Q: What is the target, and where does the binder sit?

A: The target is animal prefoldin subunit 5, part of a chaperone that hands unfolded proteins to a chaperonin. A 74-residue minibinder is modelled against a site made of helices, strands and connecting loops.

Q: Here is the target: MAQVNMAELSLPQLEVVKSQLDQEVEFLSTSIAQLKVVQNKYVEAKDCLNVLNKSNEGKELLVPLTSSMYVPGKLSDVNHVLIDVGTGYYVEKSADNARDFFKRKIDFLTKQMEKIQPALQEKHTMKQVVAEVLSQKIQQLAAVGASQVATTKA

And the starting binder: GSDRHVSVDLVGTPRQDPDDGDRYRALIAIRDGLGDVLVMVRAEFDAAGLSEDEIRLEFRELAEQAAEILRAAQ

In silico complex, binder last:
């Protein structure tokens, strides 16, 4: 990896580096956000399954037809669910296997985000360094301009 | 609390259980706020003496009860 002294770069060169870092930060940030959206869907699916299993366990839902007649109904087979395995193809799994599937997907996505996070932090830090060097170089050019004006007045 | 934005709806037509002619089964999709299916569950009930329209209404009411359970659990 080439090591670059940012202080030796010109203003146009620093602007190019800043633009490249902006694009990389945006790409990595968007990638993490997209992974989080997918992960949140698996978390929500797991939570819904847990809620339905707890609420439906040993219960019948009574649906009134009239004030004096009830028909027993239930969410049968909440212990067996259909889940999308990532291609729009649904597979039937037991509730326990579905929870394990969701957990493995959540863990996998956490690991992917953990791989990206250090690179994002590095690029963000480099962007801050470049912004500082840009500010200092702009101030130096302004100071040189003011000094040149003062010298020529004398 | 956060509001869970789920919807629950009947998928396709309720079908008679081949082993019990009085029992009907249907698939119910639980969807997120964007309409994407999170999971599907099978629902059933004893529908002796009910018409097809009554059976569909009962499954829709069951789906609404499931939605209420999911929304209440925050």
């Amino acid at each position: 990896m080439a090591q670059v002294n940012m202080a030796e770069l010109s203003l146009p060169q620093l602007e190019v580096v800043k633009s490249q870092l902006d694009q990389e930060v945006e790409f990595l940030s968007t990638s993490i956000a997209q992974l989080k959206v997918v992960q949140n869907k698996y978390v929500e699916a797991k939570d819904c399954l847990n809620v339905l299993n707890k609420s439906n366990e040993g219960k019948e839902l009574l649906v009134p037809l009239t004030s004096s007649m009830y028909v027993p109904g239930k969410l049968s087979d909440v212990n067996h669910v259909l889940i999308d395995v990532g291609t729009g193809y649904y597979v039937e799994k037991s509730a326990d296997n579905a929870r394990d599937f969701f957990k493995r997907k959540i863990d996998f996505l956490t690991k992917q985000m953990e791989k990206i996070q250090p690179a994002l932090q590095e690029k963000h830090t480099m962007k801050q360094v470049v912004a500082e060097v840009l500010s200092q170089k702009i101030q130096q050019l302004a100071a040189v301009g003011a000094s040149q004006v003062a010298t020529t007045k004398a | 609390g956060s509001d869970r934005h789920v919807s629950v709806d009947l998928v396709g037509t309720p079908r008679q259980d081949p082993d019990d002619g009085d029992r009907y089964r249907a698939l119910i999709a639980i969807r997120d706020g964007l309409g994407d299916v999170l999971v599907m569950v099978r629902a059933e009930f004893d529908a002796a003496g009910l018409s097809e329209d009554e059976i569909r209404l009962e499954f829709r009411e069951l789906a609404e009860q499931a939605a209420e359970i999911l929304r209440a659990a925050q």

How are mutations judged?

A: Every structure and every effect on binding here is a computational prediction, not a measurement. Each round mutates the template, meaning the best binder so far, and is compared with it.

Q: Round 1 changes Glu58 to Ala in the binder's helix. What happens?

A: It is predicted to bind more tightly and becomes the template. Glutamate rests against target Val63 and Leu65, which alanine only grazes, and binder Leu57 now reaches that leucine. Removing a charge from a greasy patch plausibly helps.

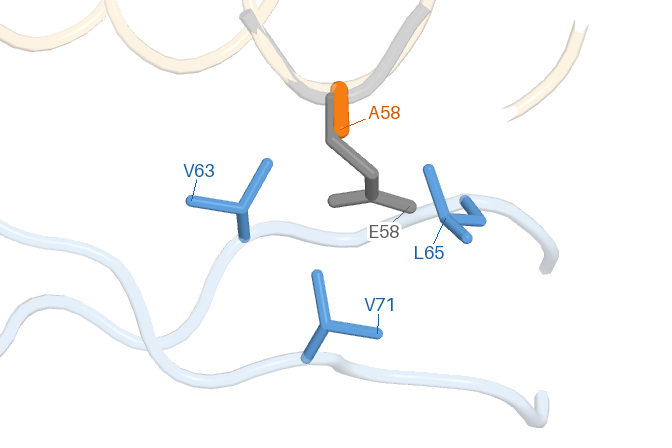
Glu58 to Ala near target Val63, Leu65 and Val71, with the old side chain gray, the new one orange and target residues blue. Only one of the repeated predictions is pictured each time, with dashes for its possible hydrogen bonds; the description keeps to bonds found in a majority of the models.

Q: What about Met40 to Ile and Ala43 to Ser in strand 3, with Gln65 to Leu and Leu70 to Val in the helix?

A: That scores below the template. Position 40 loses its backbone hydrogen bond to target Leu82, position 65 its bond to target Leu62, and the shorter Val70 misses target Val51. Any of these losses could matter.

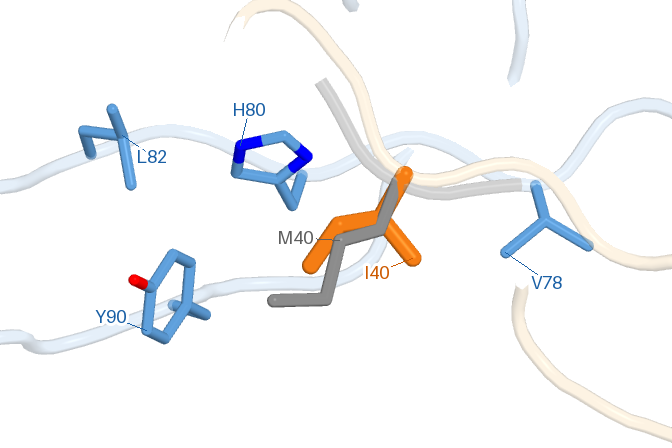
Met40 to Ile near target Leu82 and Tyr90.

Q: And Leu38 to Tyr with Phe45 to Gln, both in strand 3?

A: The variant scores about level, so the template stays. Tyr38 extends to target Cys48, while Gln45 loosens the ring's former contact with target Val71, Pro72 and Gly73. The effects may cancel, or both may be small.

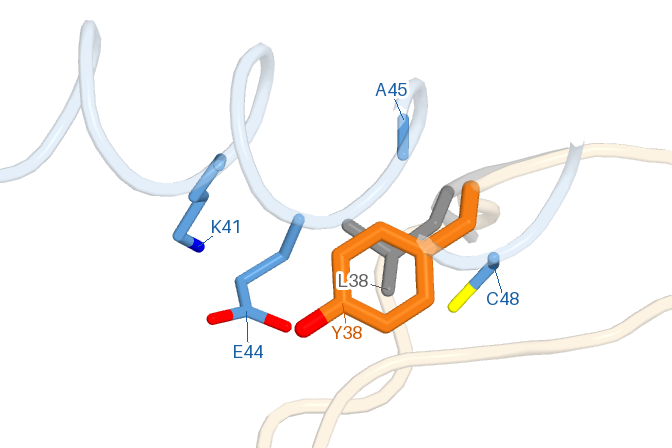
Leu38 to Tyr near target Lys41, Glu44, Ala45 and Cys48.

Q: Round 4 makes Glu44 to Asp and Phe45 to Val on that strand. How does it fare?

A: It outperforms the template in silico, and both mutations carry forward. Asp44 trades a salt bridge with target Lys74 for a hydrogen bond to target Ser76. Val45 makes less contact than phenylalanine, but binder Asp46 gains a backbone bond to target Pro72. Valine favors strand geometry and may help the pairing, though neither mutation is isolated.

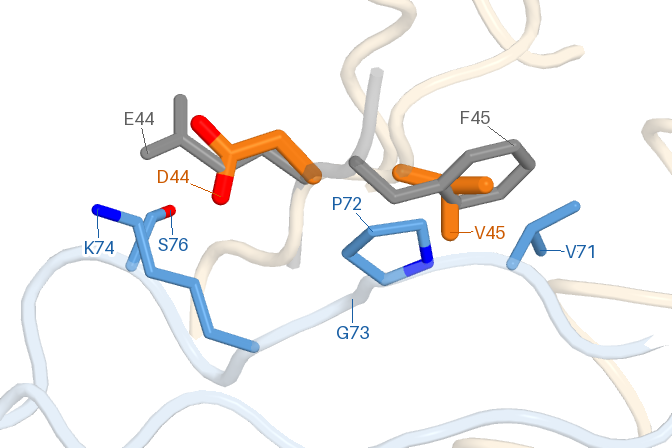
Glu44 to Asp and Phe45 to Val along target Val71 to Lys74 and Ser76.

Q: What follows from Asp36 to Tyr in a loop, plus Arg42 to Lys, Val45 to Trp and Asp46 to Tyr in strand 3?

A: It is predicted to bind far more weakly, and the binder shifts position. Trp45 gains packing around target Val63, but backbone bonds to target Ser76 and Pro72 disappear, as does the salt bridge to target Glu92. Disrupted strand pairing is a likely cause.

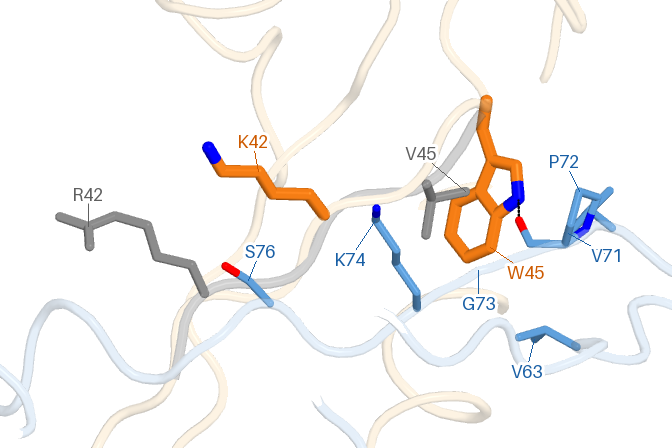
Arg42 to Lys and Val45 to Trp near target Val63, Pro72 and Ser76, with the old binder laid onto the new pose.

Q: How about Val39 to Leu in strand 3, with Asp44 back to Glu?

A: This pair scores above the template and replaces it. Valine only skims the target, whereas leucine reaches its Ala45, Leu49 and Val81. Binder Glu44 keeps the backbone bond to target Lys74. Filling the hydrophobic pocket between target helix and strand may explain the gain.

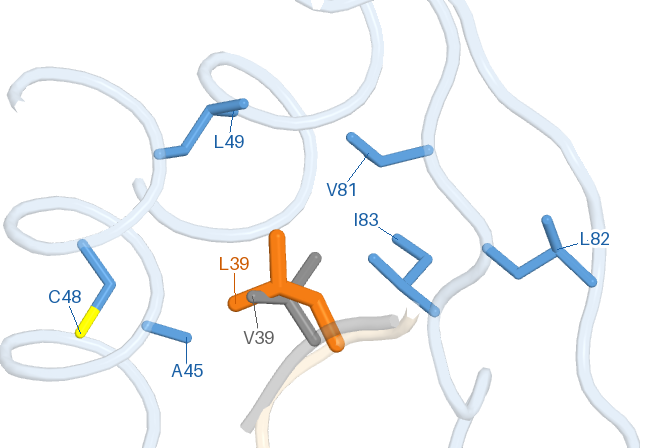
Val39 to Leu near target Ala45, Leu49 and Val81.

Q: Round 7 pairs Arg4 to Lys, in a loop, with Leu38 to Lys. The result?

A: It underperforms in silico. Position 4 loses its salt bridge to target Asp47. Lys38 forms one with target Glu44, but neighboring binder Leu39 loses target Ala45 and Val81. The new charge pair apparently cannot compensate.

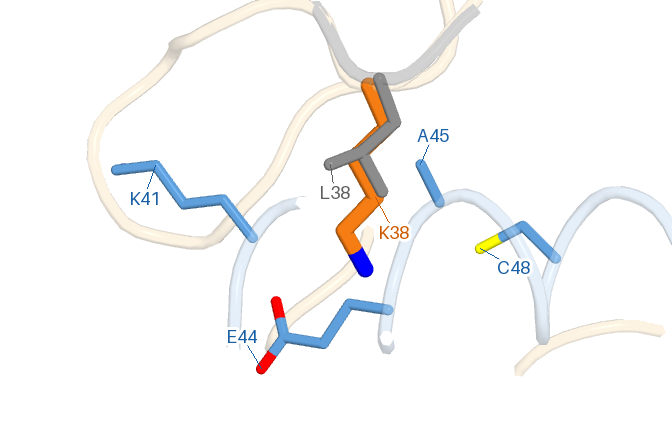
Leu38 to Lys near target Lys41, Glu44, Ala45 and Cys48.

Q: What of Gly21 to Pro in a loop, Leu39 to Phe, and the helix mutations Glu61 to Arg and Ala66 to Ile?

A: Tighter binding is predicted, and all four enter the template. Phe39 keeps leucine's partners and adds target Cys48 and Leu52. Arg61 hydrogen-bonds to the backbone of target Pro64, Ile66 settles against target Leu75, and Pro21 has no lasting target contact. Fuller hydrophobic packing probably contributes, but the credit cannot be divided.

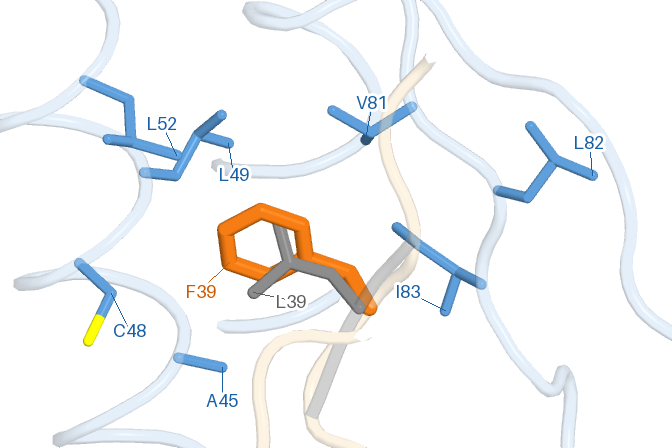
Leu39 to Phe among target Ala45, Cys48, Leu49, Leu52 and Val81.

Q: And Met40 to Ile by itself?

A: Predicted binding is essentially unchanged, so methionine stays. This time isoleucine preserves the backbone bond to target Leu82, along with contact to target Tyr90. On this template, either side chain seems adequate.

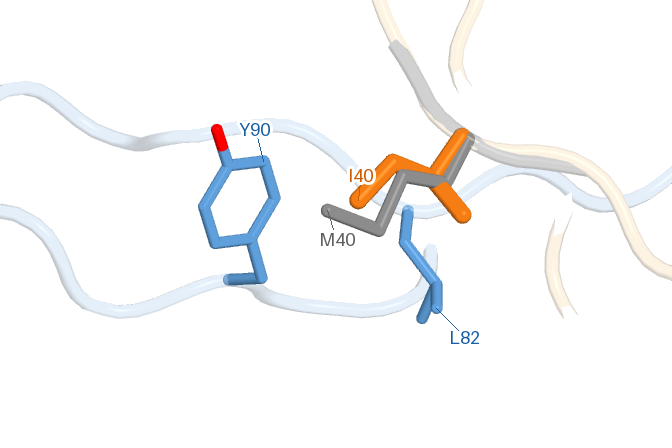
Met40 to Ile beside target Leu82 and Tyr90.

Q: Round 10 combines Phe39 to Trp, Met40 to Leu, Arg42 to His and Ala58 to Leu. Where does it land?

A: Below the template in the predictions. Trp39 reaches target Phe102 and Leu58 lies against target Val63, Leu65 and Val71, while His42 lacks the salt bridge to target Glu92. Crowding is possible, but the contacts do not clearly explain the drop.

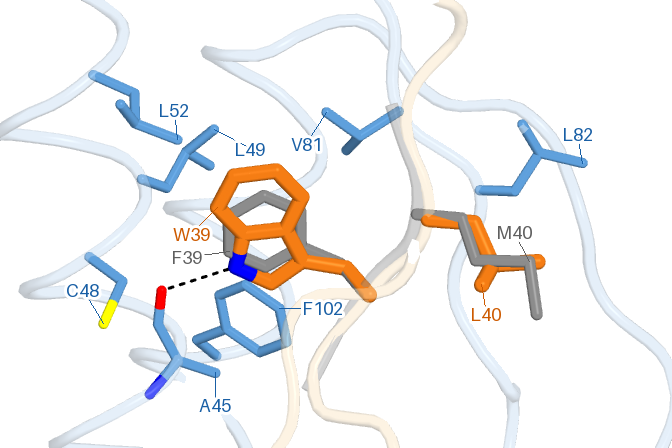
Phe39 to Trp and Met40 to Leu near target Ala45, Leu82 and Phe102.

Q: What about Asp36 to Glu, Ala43 to Gln, Ala58 to Ile and Leu70 to Val?

A: The set is predicted to bind more weakly. Glu36 gains a salt bridge to target Lys41, and Gln43 and Ile58 add contacts. However, Val70 loses target Val51 and Leu52, and binder Arg42 loses its backbone pairing with target Ser76. Those losses may outweigh the additions.

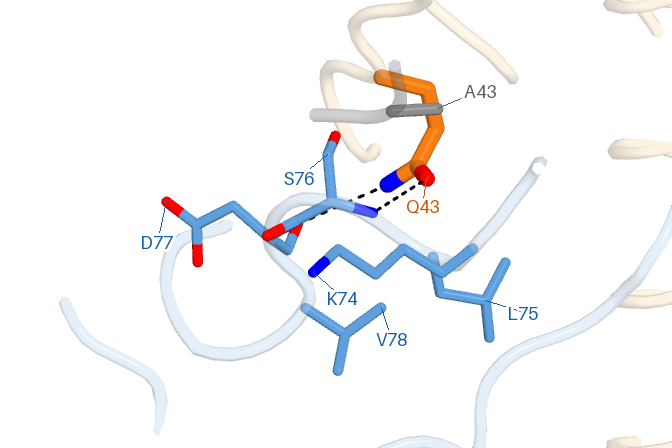
Ala43 to Gln near target Leu75, Ser76 and Asp77.

Q: And Asp32 to Asn, in a loop, with Gln65 to Leu?

A: They score on a par with the template and are not kept. Asn32 replaces a like-charge encounter with target Glu44 by a hydrogen bond. Leu65 exchanges a bond to the backbone of target Leu62 for nonpolar contact with target Leu61 and Val63, perhaps an even trade.

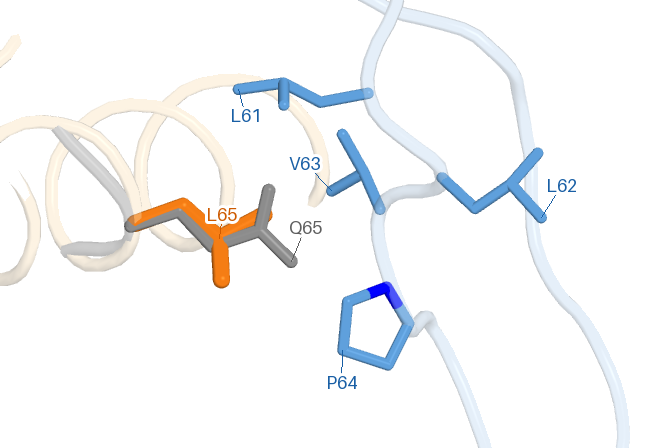
Gln65 to Leu near target Leu61, Leu62 and Val63.

Q: Round 13 brings Ala43 to Val, Val45 to Phe, Asp46 to Glu and, in the helix, Leu57 to Glu. What happens?

A: It underperforms the template in silico. Val43 and Phe45 add packing, but Glu46 loses the backbone bond to target Pro72, and Glu57 gives up target Leu65. This end of the strand may depend more on pairing than on bulk.

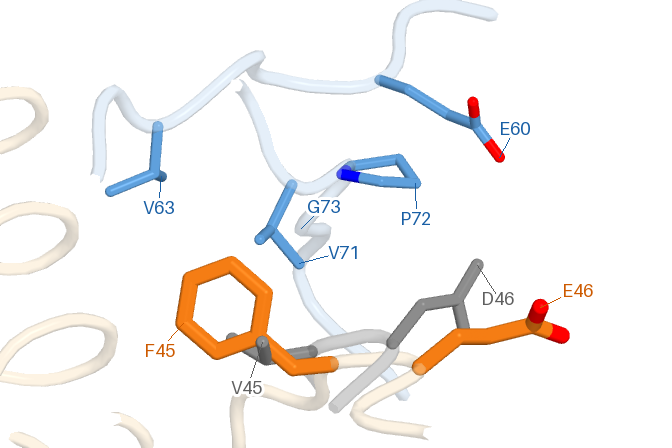
Val45 to Phe and Asp46 to Glu near target Val63, Val71 and Pro72.

Q: How does Arg42 to His do alongside Gln65 to Leu?

A: There is no clear predicted change, and the template stands. His42 keeps the pairing with target Ser76 and hydrogen-bonds to target Glu92, while Leu65 again meets target Leu61 and Val63. Histidine alone therefore seems unlikely to explain round 10.

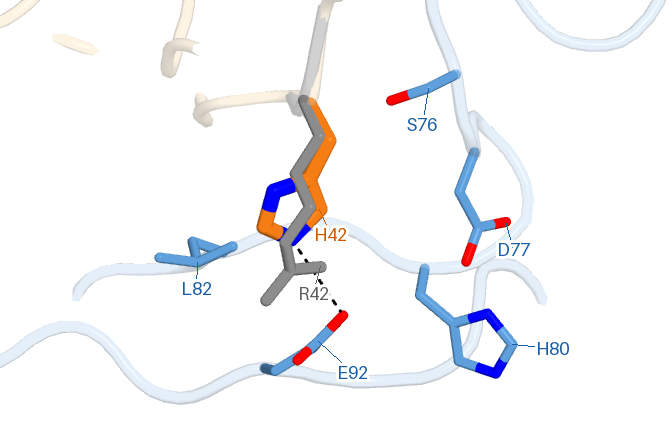
Arg42 to His near target Ser76, Leu82 and Glu92.

Q: What about Arg42 to Trp, Val45 to Arg, Ile66 to Val and the loop mutation Leu50 to Arg?

A: Together they score below the template. The salt bridge to target Glu92 goes, Val66 retreats from target Leu75, and Arg50 leaves target Leu65 for Met69. Binder Asp46 also loses its backbone bond to target Pro72, so several causes are plausible.

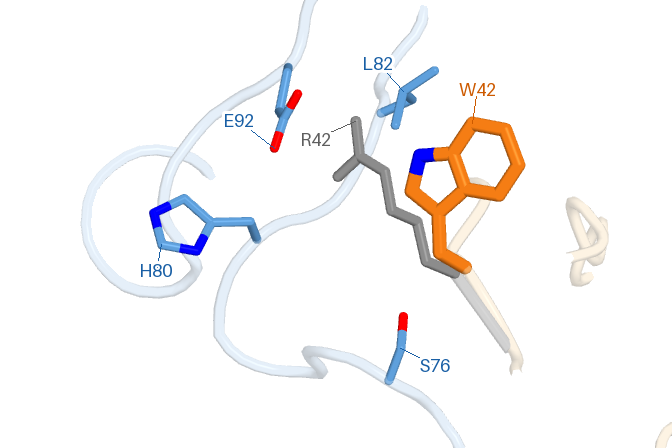
Arg42 to Trp near target Ser76, His80, Leu82 and Glu92.

Q: And Val6 to Leu, in a loop, with Arg42 to Glu?

A: It roughly ties in silico, leaving the template in place. Leu6 touches target Glu44 as valine does. Glu42 loses the salt bridge but stays paired with target Ser76, suggesting that the backbone matters more here than the charge.

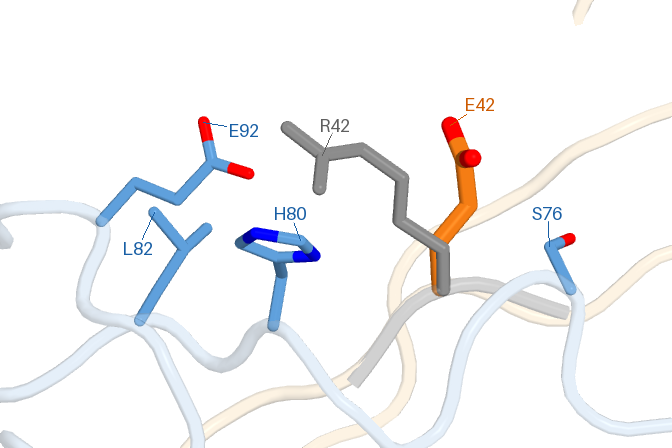
Arg42 to Glu near target Ser76 and Glu92.

Q: What does Arg61 to Val do alone?

A: It scores about the same and is not adopted. Valine contacts target Val63 and Pro64 without arginine's hydrogen bond, so that bond looks replaceable.

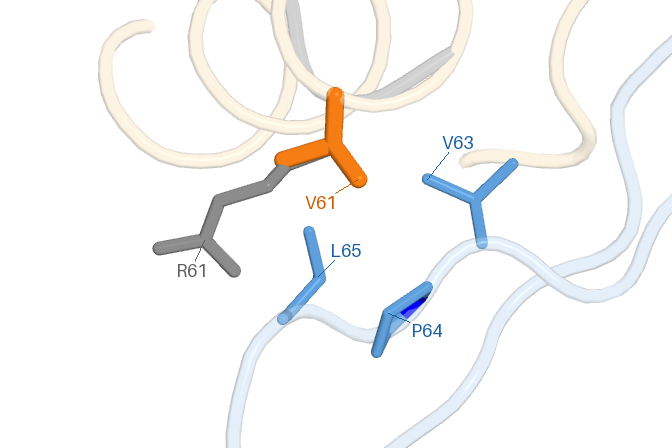
Arg61 to Val near target Val63, Pro64 and Leu65.

Q: Which design ranks highest overall?

A: The round 8 design, which scores far above the start and has a confidently predicted interface. It differs by Pro21, Phe39, Val45, Ala58, Arg61 and Ile66.

Its sequence: GSDRHVSVDLVGTPRQDPDDPDRYRALIAIRDGLGDVLFMVRAEVDAAGLSEDEIRLAFRRLAEQIAEILRAAQ

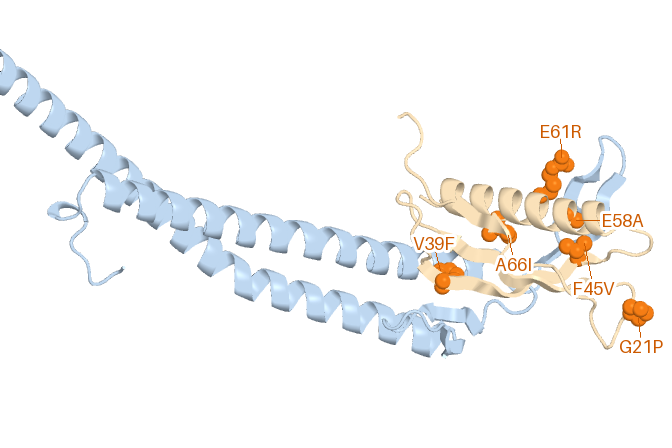
The whole final complex, target pale blue and binder pale orange, with side chains that differ from the start as orange spheres.

Q: So what does this target want from a binder?

A: The predictions favor a strand whose positions 40, 42, 44 and 46 pair through the backbone with target Leu82, Ser76, Lys74 and Pro72. Around it they favor hydrophobic side chains: Phe39 in the pocket by target Leu49 and Val81, Ile66 on target Leu75, Leu70 on the target helix, and Leu50 and Leu57 on target Leu65. Alanine suits binder position 58 and valine suits 45, while 42, 61 and 65 tolerate some variety.

They disfavor combinations that break the strand pairing, shorten Leu70, or put charges in place of Leu38, Leu50 or Leu57, and extra bulk at 45 or 58 shows no benefit. Most of these preferences come from grouped mutations, so they remain inferences about any single position.